# Mutating a minibinder against RutC

The target is the bacterial aminoacrylate peracid reductase RutC.

Target sequence: MIARSVPTSTSNRVVVHNGILYLGGLGALDRPNDTDMYGQTQQICTRIDEFLAGAGTSKDHLLRATIYISDHSLKGEMNRAWNEWLTQEQKPARATITVGDMGDNLLVEIEITAAVPAA

Starting binder: MSSEIVNLFEGVFEAIKNPEVVKLFKKVLAKIEERKDRMRLLSLSEAYKEEGREAFIELLNSMDATKEQLLKLAKALAKEYIKQIKKAKAEAGQ

Every structure and binding outcome here is a computational prediction, and none comes from an assay.

## L29V

Problem: Binder L29, in helix 2, rests against target E50. Is L29V neutral for binding?

Solution: No, it is predicted to be strongly detrimental, with no reliable bound structure. The shorter valine may lose a contact that the starting design needs. That design remains the parent, the best so far and the basis for the next variant.

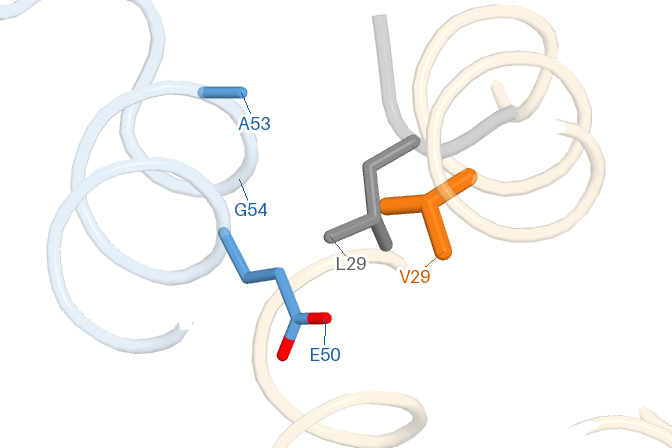
Binder L29V near target E50, A53 and G54, with the old side chain gray, the new one orange and target residues blue. These views use one predicted model apiece and draw its polar contacts as dashes; only those that persist from model to model count as bonds in the text.

## E46K+E50G

Problem: In helix 3, binder E46 forms a salt bridge with target R47 and touches F51, while binder E50 pairs with target R13 and touches target L29. How does E46K+E50G alter recognition?

Solution: Predicted recognition worsens sharply. Reversing one charge and deleting another probably costs both salt bridges, though the two effects can't be separated.

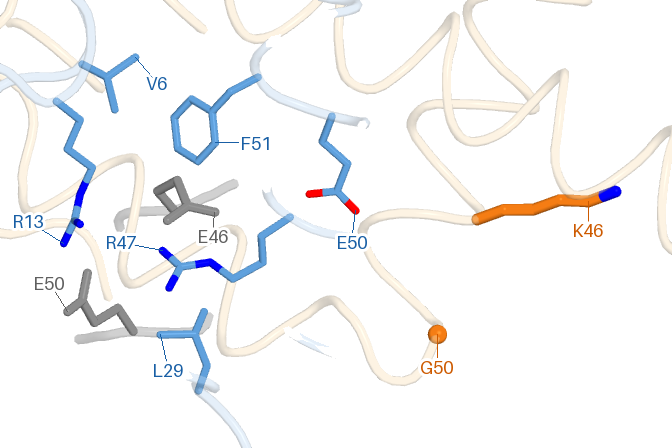
E46K+E50G laid onto the parent's pose, with target V6, R13, L29, R47, E50 and F51.

## K26Q+E46D

Problem: Binder K26, in helix 2, pairs with target D49, as binder E46 does with target R47. What's the likely effect of K26Q+E46D?

Solution: A large predicted loss in binding. Glutamine has no charge, and aspartate keeps its charge on a shorter arm, so either pairing could suffer.

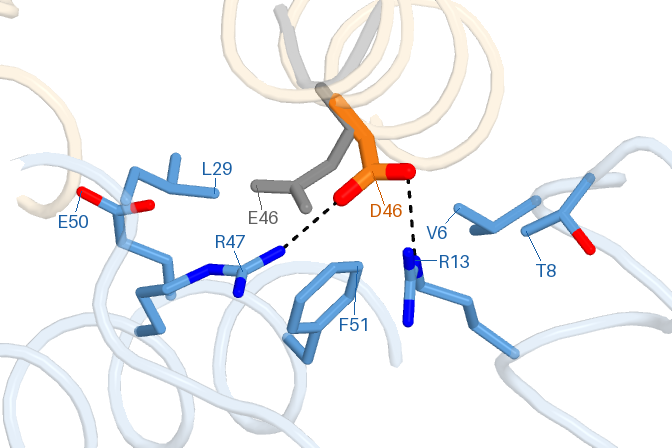
E46D, with target residues including R13, R47 and F51.

## K26R+M39R

Problem: Binder K26 pairs with target D49, and M39 in helix 3 lies against target S5 and A55. Does K26R+M39R help or harm?

Solution: It badly harms predicted binding. Position 26 stays positive, so a bulky charge at the previously uncharged position 39 is the likelier cause, but neither mutation is tested alone.

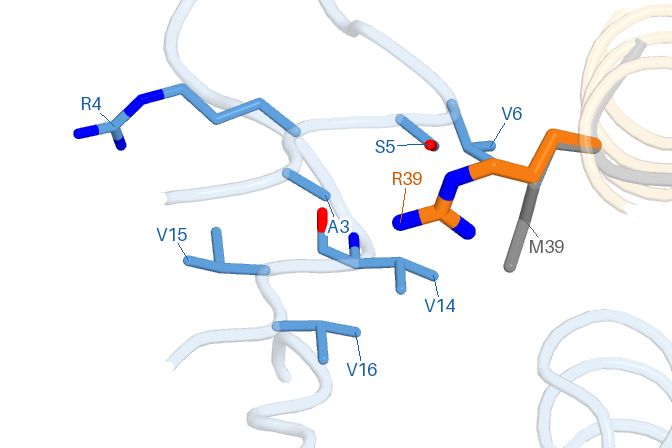
M39R laid onto the parent's pose, near target S5, V6, V14 and V16.

## L29H+E46F

Problem: Binder L29 touches target E50, and binder E46 meets target R47 and F51. Is complex formation favoured or disfavoured by L29H+E46F?

Solution: Strongly disfavoured, in the prediction. Phenylalanine might suit F51 but cannot replace a salt bridge, and histidine puts a polar ring where leucine sat. Either could contribute.

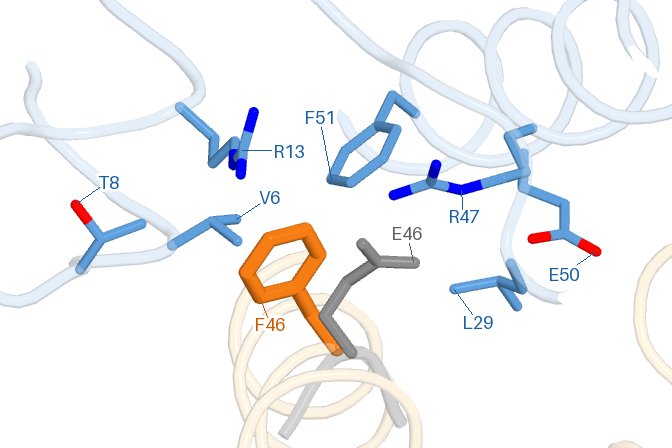
E46F, with target residues including R13, R47 and F51.

## L29P+E46P

Problem: Binder L29 and E46 reach target E50 and R47, respectively, from within helices. How does binding shift, if at all, with L29P+E46P?

Solution: Predicted binding shifts far downward. Proline lacks the backbone hydrogen that helps hold a helix together, so distortion may add to the loss of the acid.

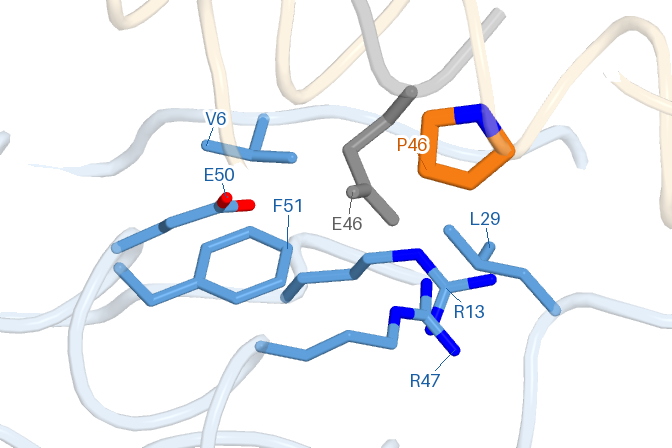
E46P, with target residues including R13, R47 and F51.

## V22N+L29K

Problem: On helix 2, binder V22 contacts target T46 and binder L29 contacts target E50. Is V22N+L29K a neutral change?

Solution: No, it is computed to be highly detrimental. Making two hydrophobic side chains polar plausibly weakens this helix's packing against the target.

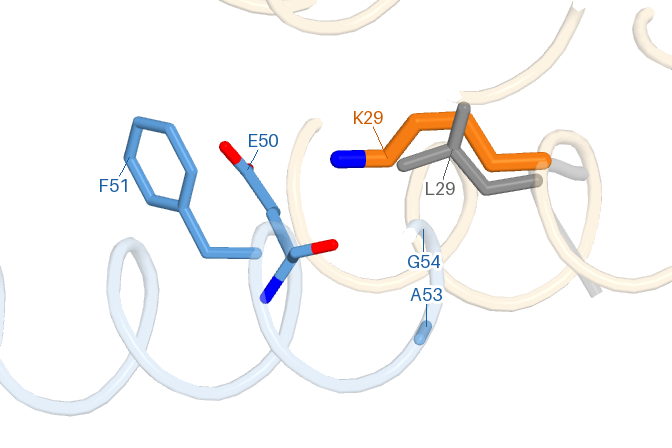
Binder L29K laid onto the parent's pose, near target E50, F51, A53 and G54.

## K26P

Problem: Binder K26 leans on target D49 and forms a salt bridge with it. What does K26P do to recognition?

Solution: Predicted recognition improves, and this variant becomes the parent. P26 gives up the salt bridge but touches both D49 and E50 on the target. Its compact ring may fit the target helix closely enough to outweigh proline's usual cost in a helix.

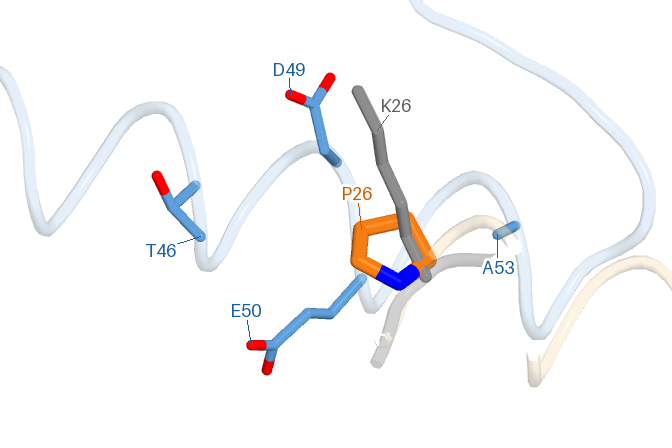
K26P beside target T46, D49, E50 and A53.

## K49R

Problem: Binder K49, in helix 3, touches target L29 and pairs with target E50. What should we expect from K49R?

Solution: A predicted gain in binding, so R49 joins P26 in the parent. Its partners are the same, so the contacts alone don't explain the gain. Arginine's broad, flat charged group may engage them better.

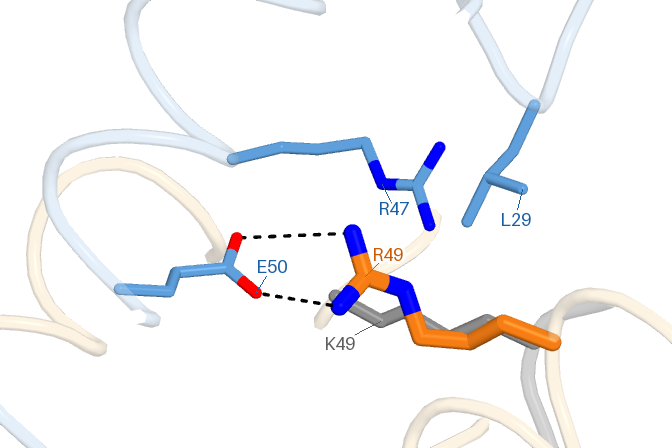
K49R beside target L29, R47 and E50.

## L29V+S43F

Problem: Binder L29 rests on target E50, while S43 in helix 3 only grazes target V6 and P7. Does L29V+S43F help or harm?

Solution: It helps predicted binding, and both mutations enter the parent. F43 settles against the V6 and P7 loop, and V29 against target A53. Binder P26 also gains target T46, and binder M39 gains target V14 and G54.

L29V alone is very damaging in the starting design, so context matters. The new aromatic contact may compensate, or P26 and R49 may make valine acceptable.

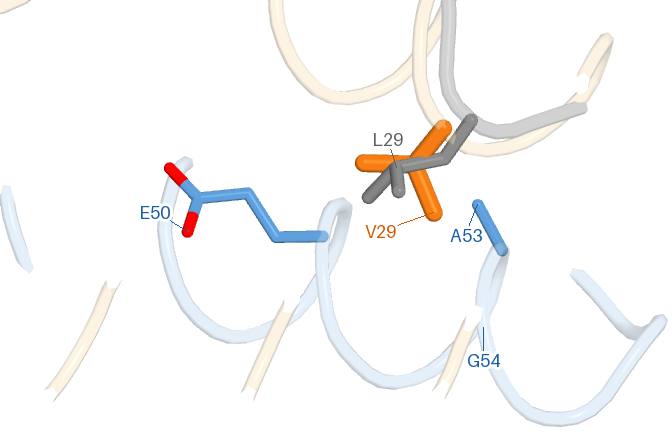
Binder L29V near target E50, A53 and G54.

## K23Y

Problem: Binder K23, in helix 2, only brushes target T46. Does K23Y favour or disfavour complex formation?

Solution: Neither, as predicted binding is about the same, and the parent keeps K23. Tyrosine hardly reaches T46 either, suggesting that this position is peripheral.

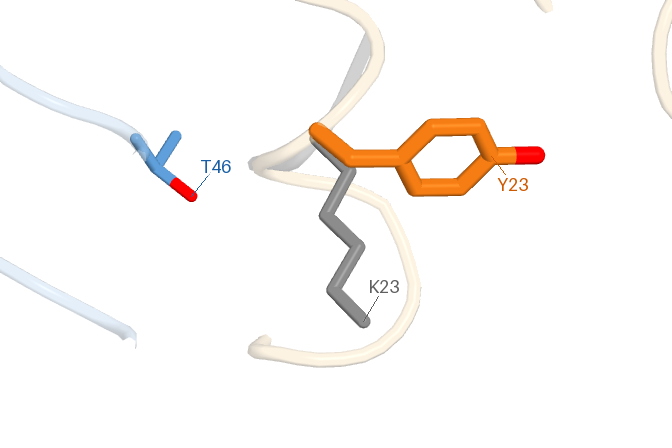
K23Y beside target T46.

## R38F+E46K

Problem: Binder R38, in helix 3, hydrogen-bonds to the backbone of target A53 and G54. In this parent, binder E46 pairs with both target R13 and R47. Which way, if any, does R38F+E46K move binding?

Solution: Steeply downward, in the prediction. Phenylalanine's ring cannot make those hydrogen bonds, and lysine would face two positive charges. Both may matter.

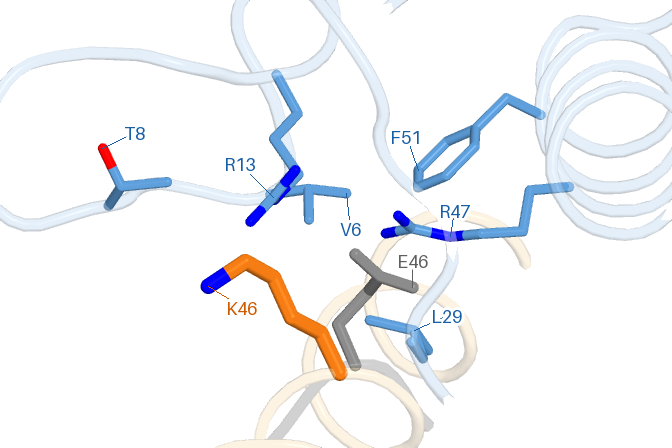
E46K laid onto the parent's pose, near target R13, R47 and F51.

## R38N

Problem: Binder R38 lies against target G54 and hydrogen-bonds to the backbone there and at A53. Is R38N neutral?

Solution: No, the predicted loss is severe, and no convincing complex emerges. Asparagine can donate hydrogen bonds too, but is probably too short to reach the end of this target helix.

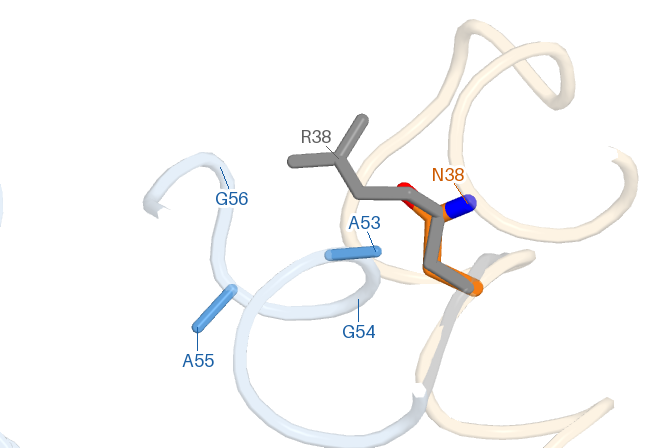
R38N near target A53, G54, A55 and G56.

## F43V

Problem: Binder F43 covers target V6 and P7. How does F43V change recognition?

Solution: Modelled recognition worsens, so F43 stays. Valine keeps V6 but loses P7, and binder M39 loses target V14. A large side chain seems necessary to span this loop.

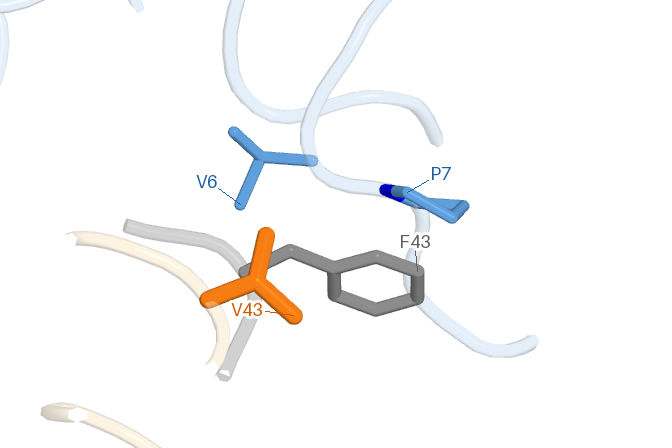
F43V beside target V6 and P7.

## L42Q+F43D

Problem: Binder L42 sits against target E50 and F51, and F43 against target V6 and P7. What is L42Q+F43D likely to do?

Solution: Predicted binding drops heavily. An amide and an acid would probably shed water for little return on this largely nonpolar surface, though their separate costs are unknown.

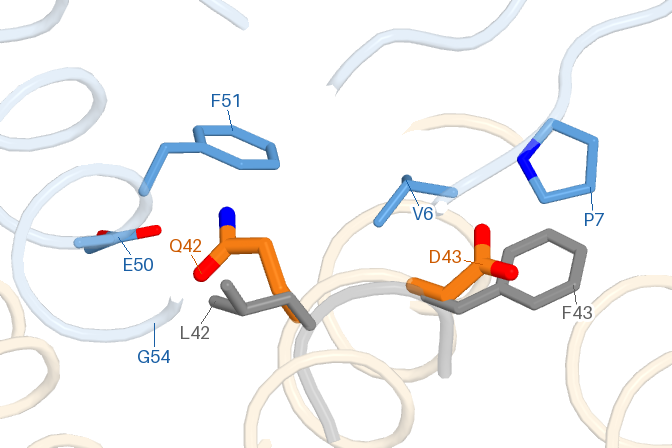
L42Q+F43D laid onto the parent's pose, with target V6, P7, E50, F51 and G54.

## E46R

Problem: Binder E46 bridges target R13 and R47, but also sits near the like charge of target E50. Put plainly, does E46R help or harm?

Solution: It greatly harms predicted binding. Any attraction to target E50 is probably outweighed by trading two salt bridges for repulsion from two arginines.

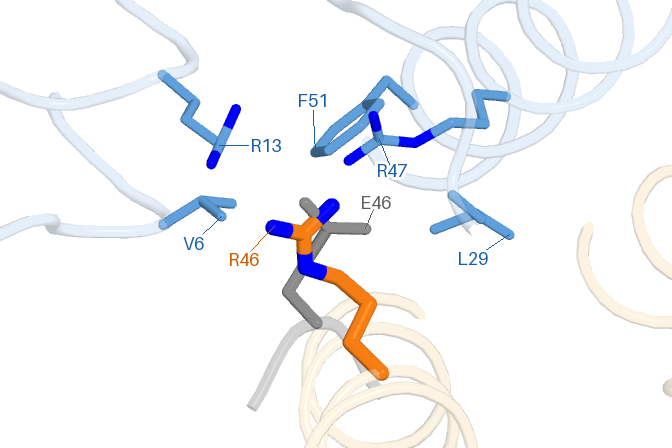
E46R among target V6, R13, L29, R47 and F51.

## R49K

Problem: Binder R49 touches target L29 and pairs with target E50. Is the complex favoured or disfavoured by R49K?

Solution: It is predicted to be disfavoured, so R49 stays. Lysine keeps both contacts, leaving the cause unclear, but the preference for arginine now holds in two backgrounds.

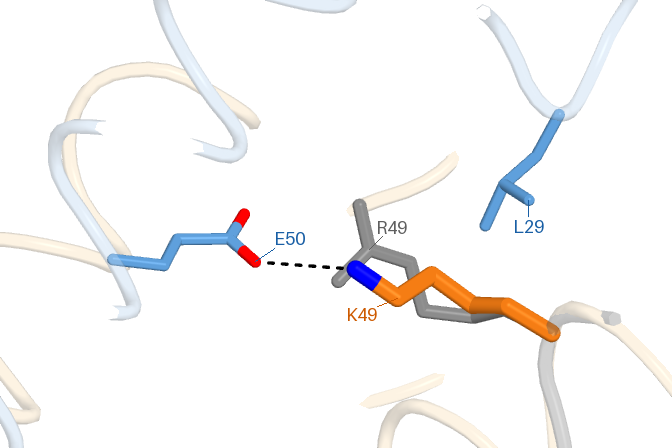
R49K beside target L29 and E50.

## F25K

Problem: Binder F25, in helix 2, lies against target E50. Does binding shift with F25K?

Solution: Computed binding falls sharply, with no dependable bound arrangement. Although lysine could in principle pair with glutamate, the ring's broad packing surface appears to matter more.

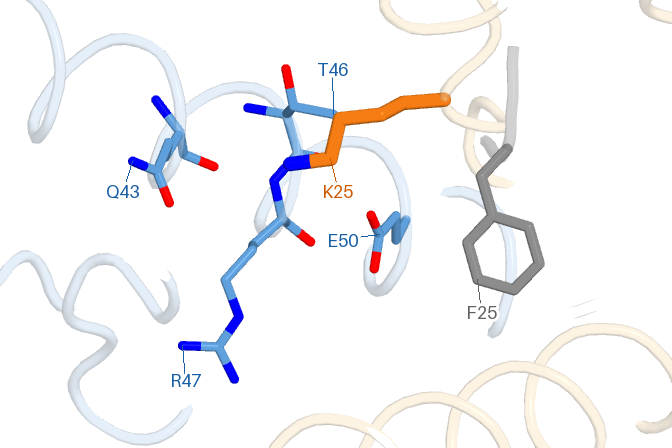
F25K laid onto the parent's pose, near target Q43, T46, R47 and E50.

## K26P+L29V+S43F+K49R

The best design carries these four mutations. It is predicted to bind far better than the starting design, with a confidently modelled interface.

Final sequence: MSSEIVNLFEGVFEAIKNPEVVKLFPKVVAKIEERKDRMRLLFLSEAYREEGREAFIELLNSMDATKEQLLKLAKALAKEYIKQIKKAKAEAGQ

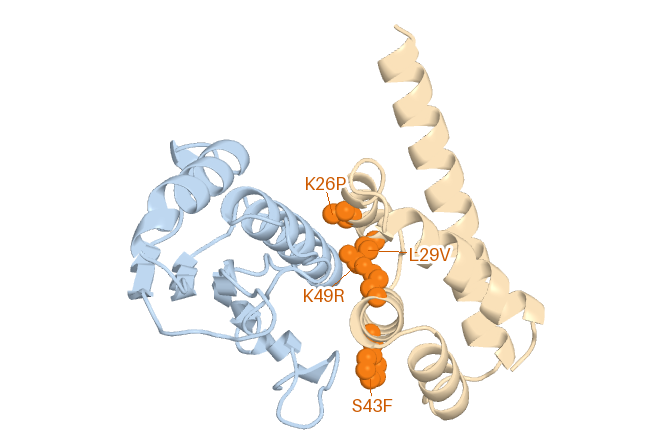
The final complex, with the target pale blue, the binder pale orange and the side chains that differ from the start as orange spheres.

## What RutC wants from a binder

The predictions favour a hydrophobic patch on binder helix 3. M39 meets target S5, V14, G54 and A55, L42 meets target E50 and F51, and a large ring at 43 spans target V6 and P7.

Around that patch, they favour long, charged side chains. Binder E46 pairs with target R13 and R47, binder E50 with target R13, and arginine at 49 outperforms lysine opposite target E50. Binder R38 reaches the target backbone at A53 and G54, while binder R35, never varied here, does so at A55.

On helix 2, the favoured design uses nonpolar side chains: V22, F25, P26 and V29 line the target helix from T46 to A53. Valine at 29 is supported only alongside the other three mutations.

The predictions argue against a positive charge at binder position 46, a shorter side chain at 38 or 43, and lysine at 25. Polar replacements at 22, 29, 39, 42 and 43 also look risky, although that evidence comes only from paired mutations.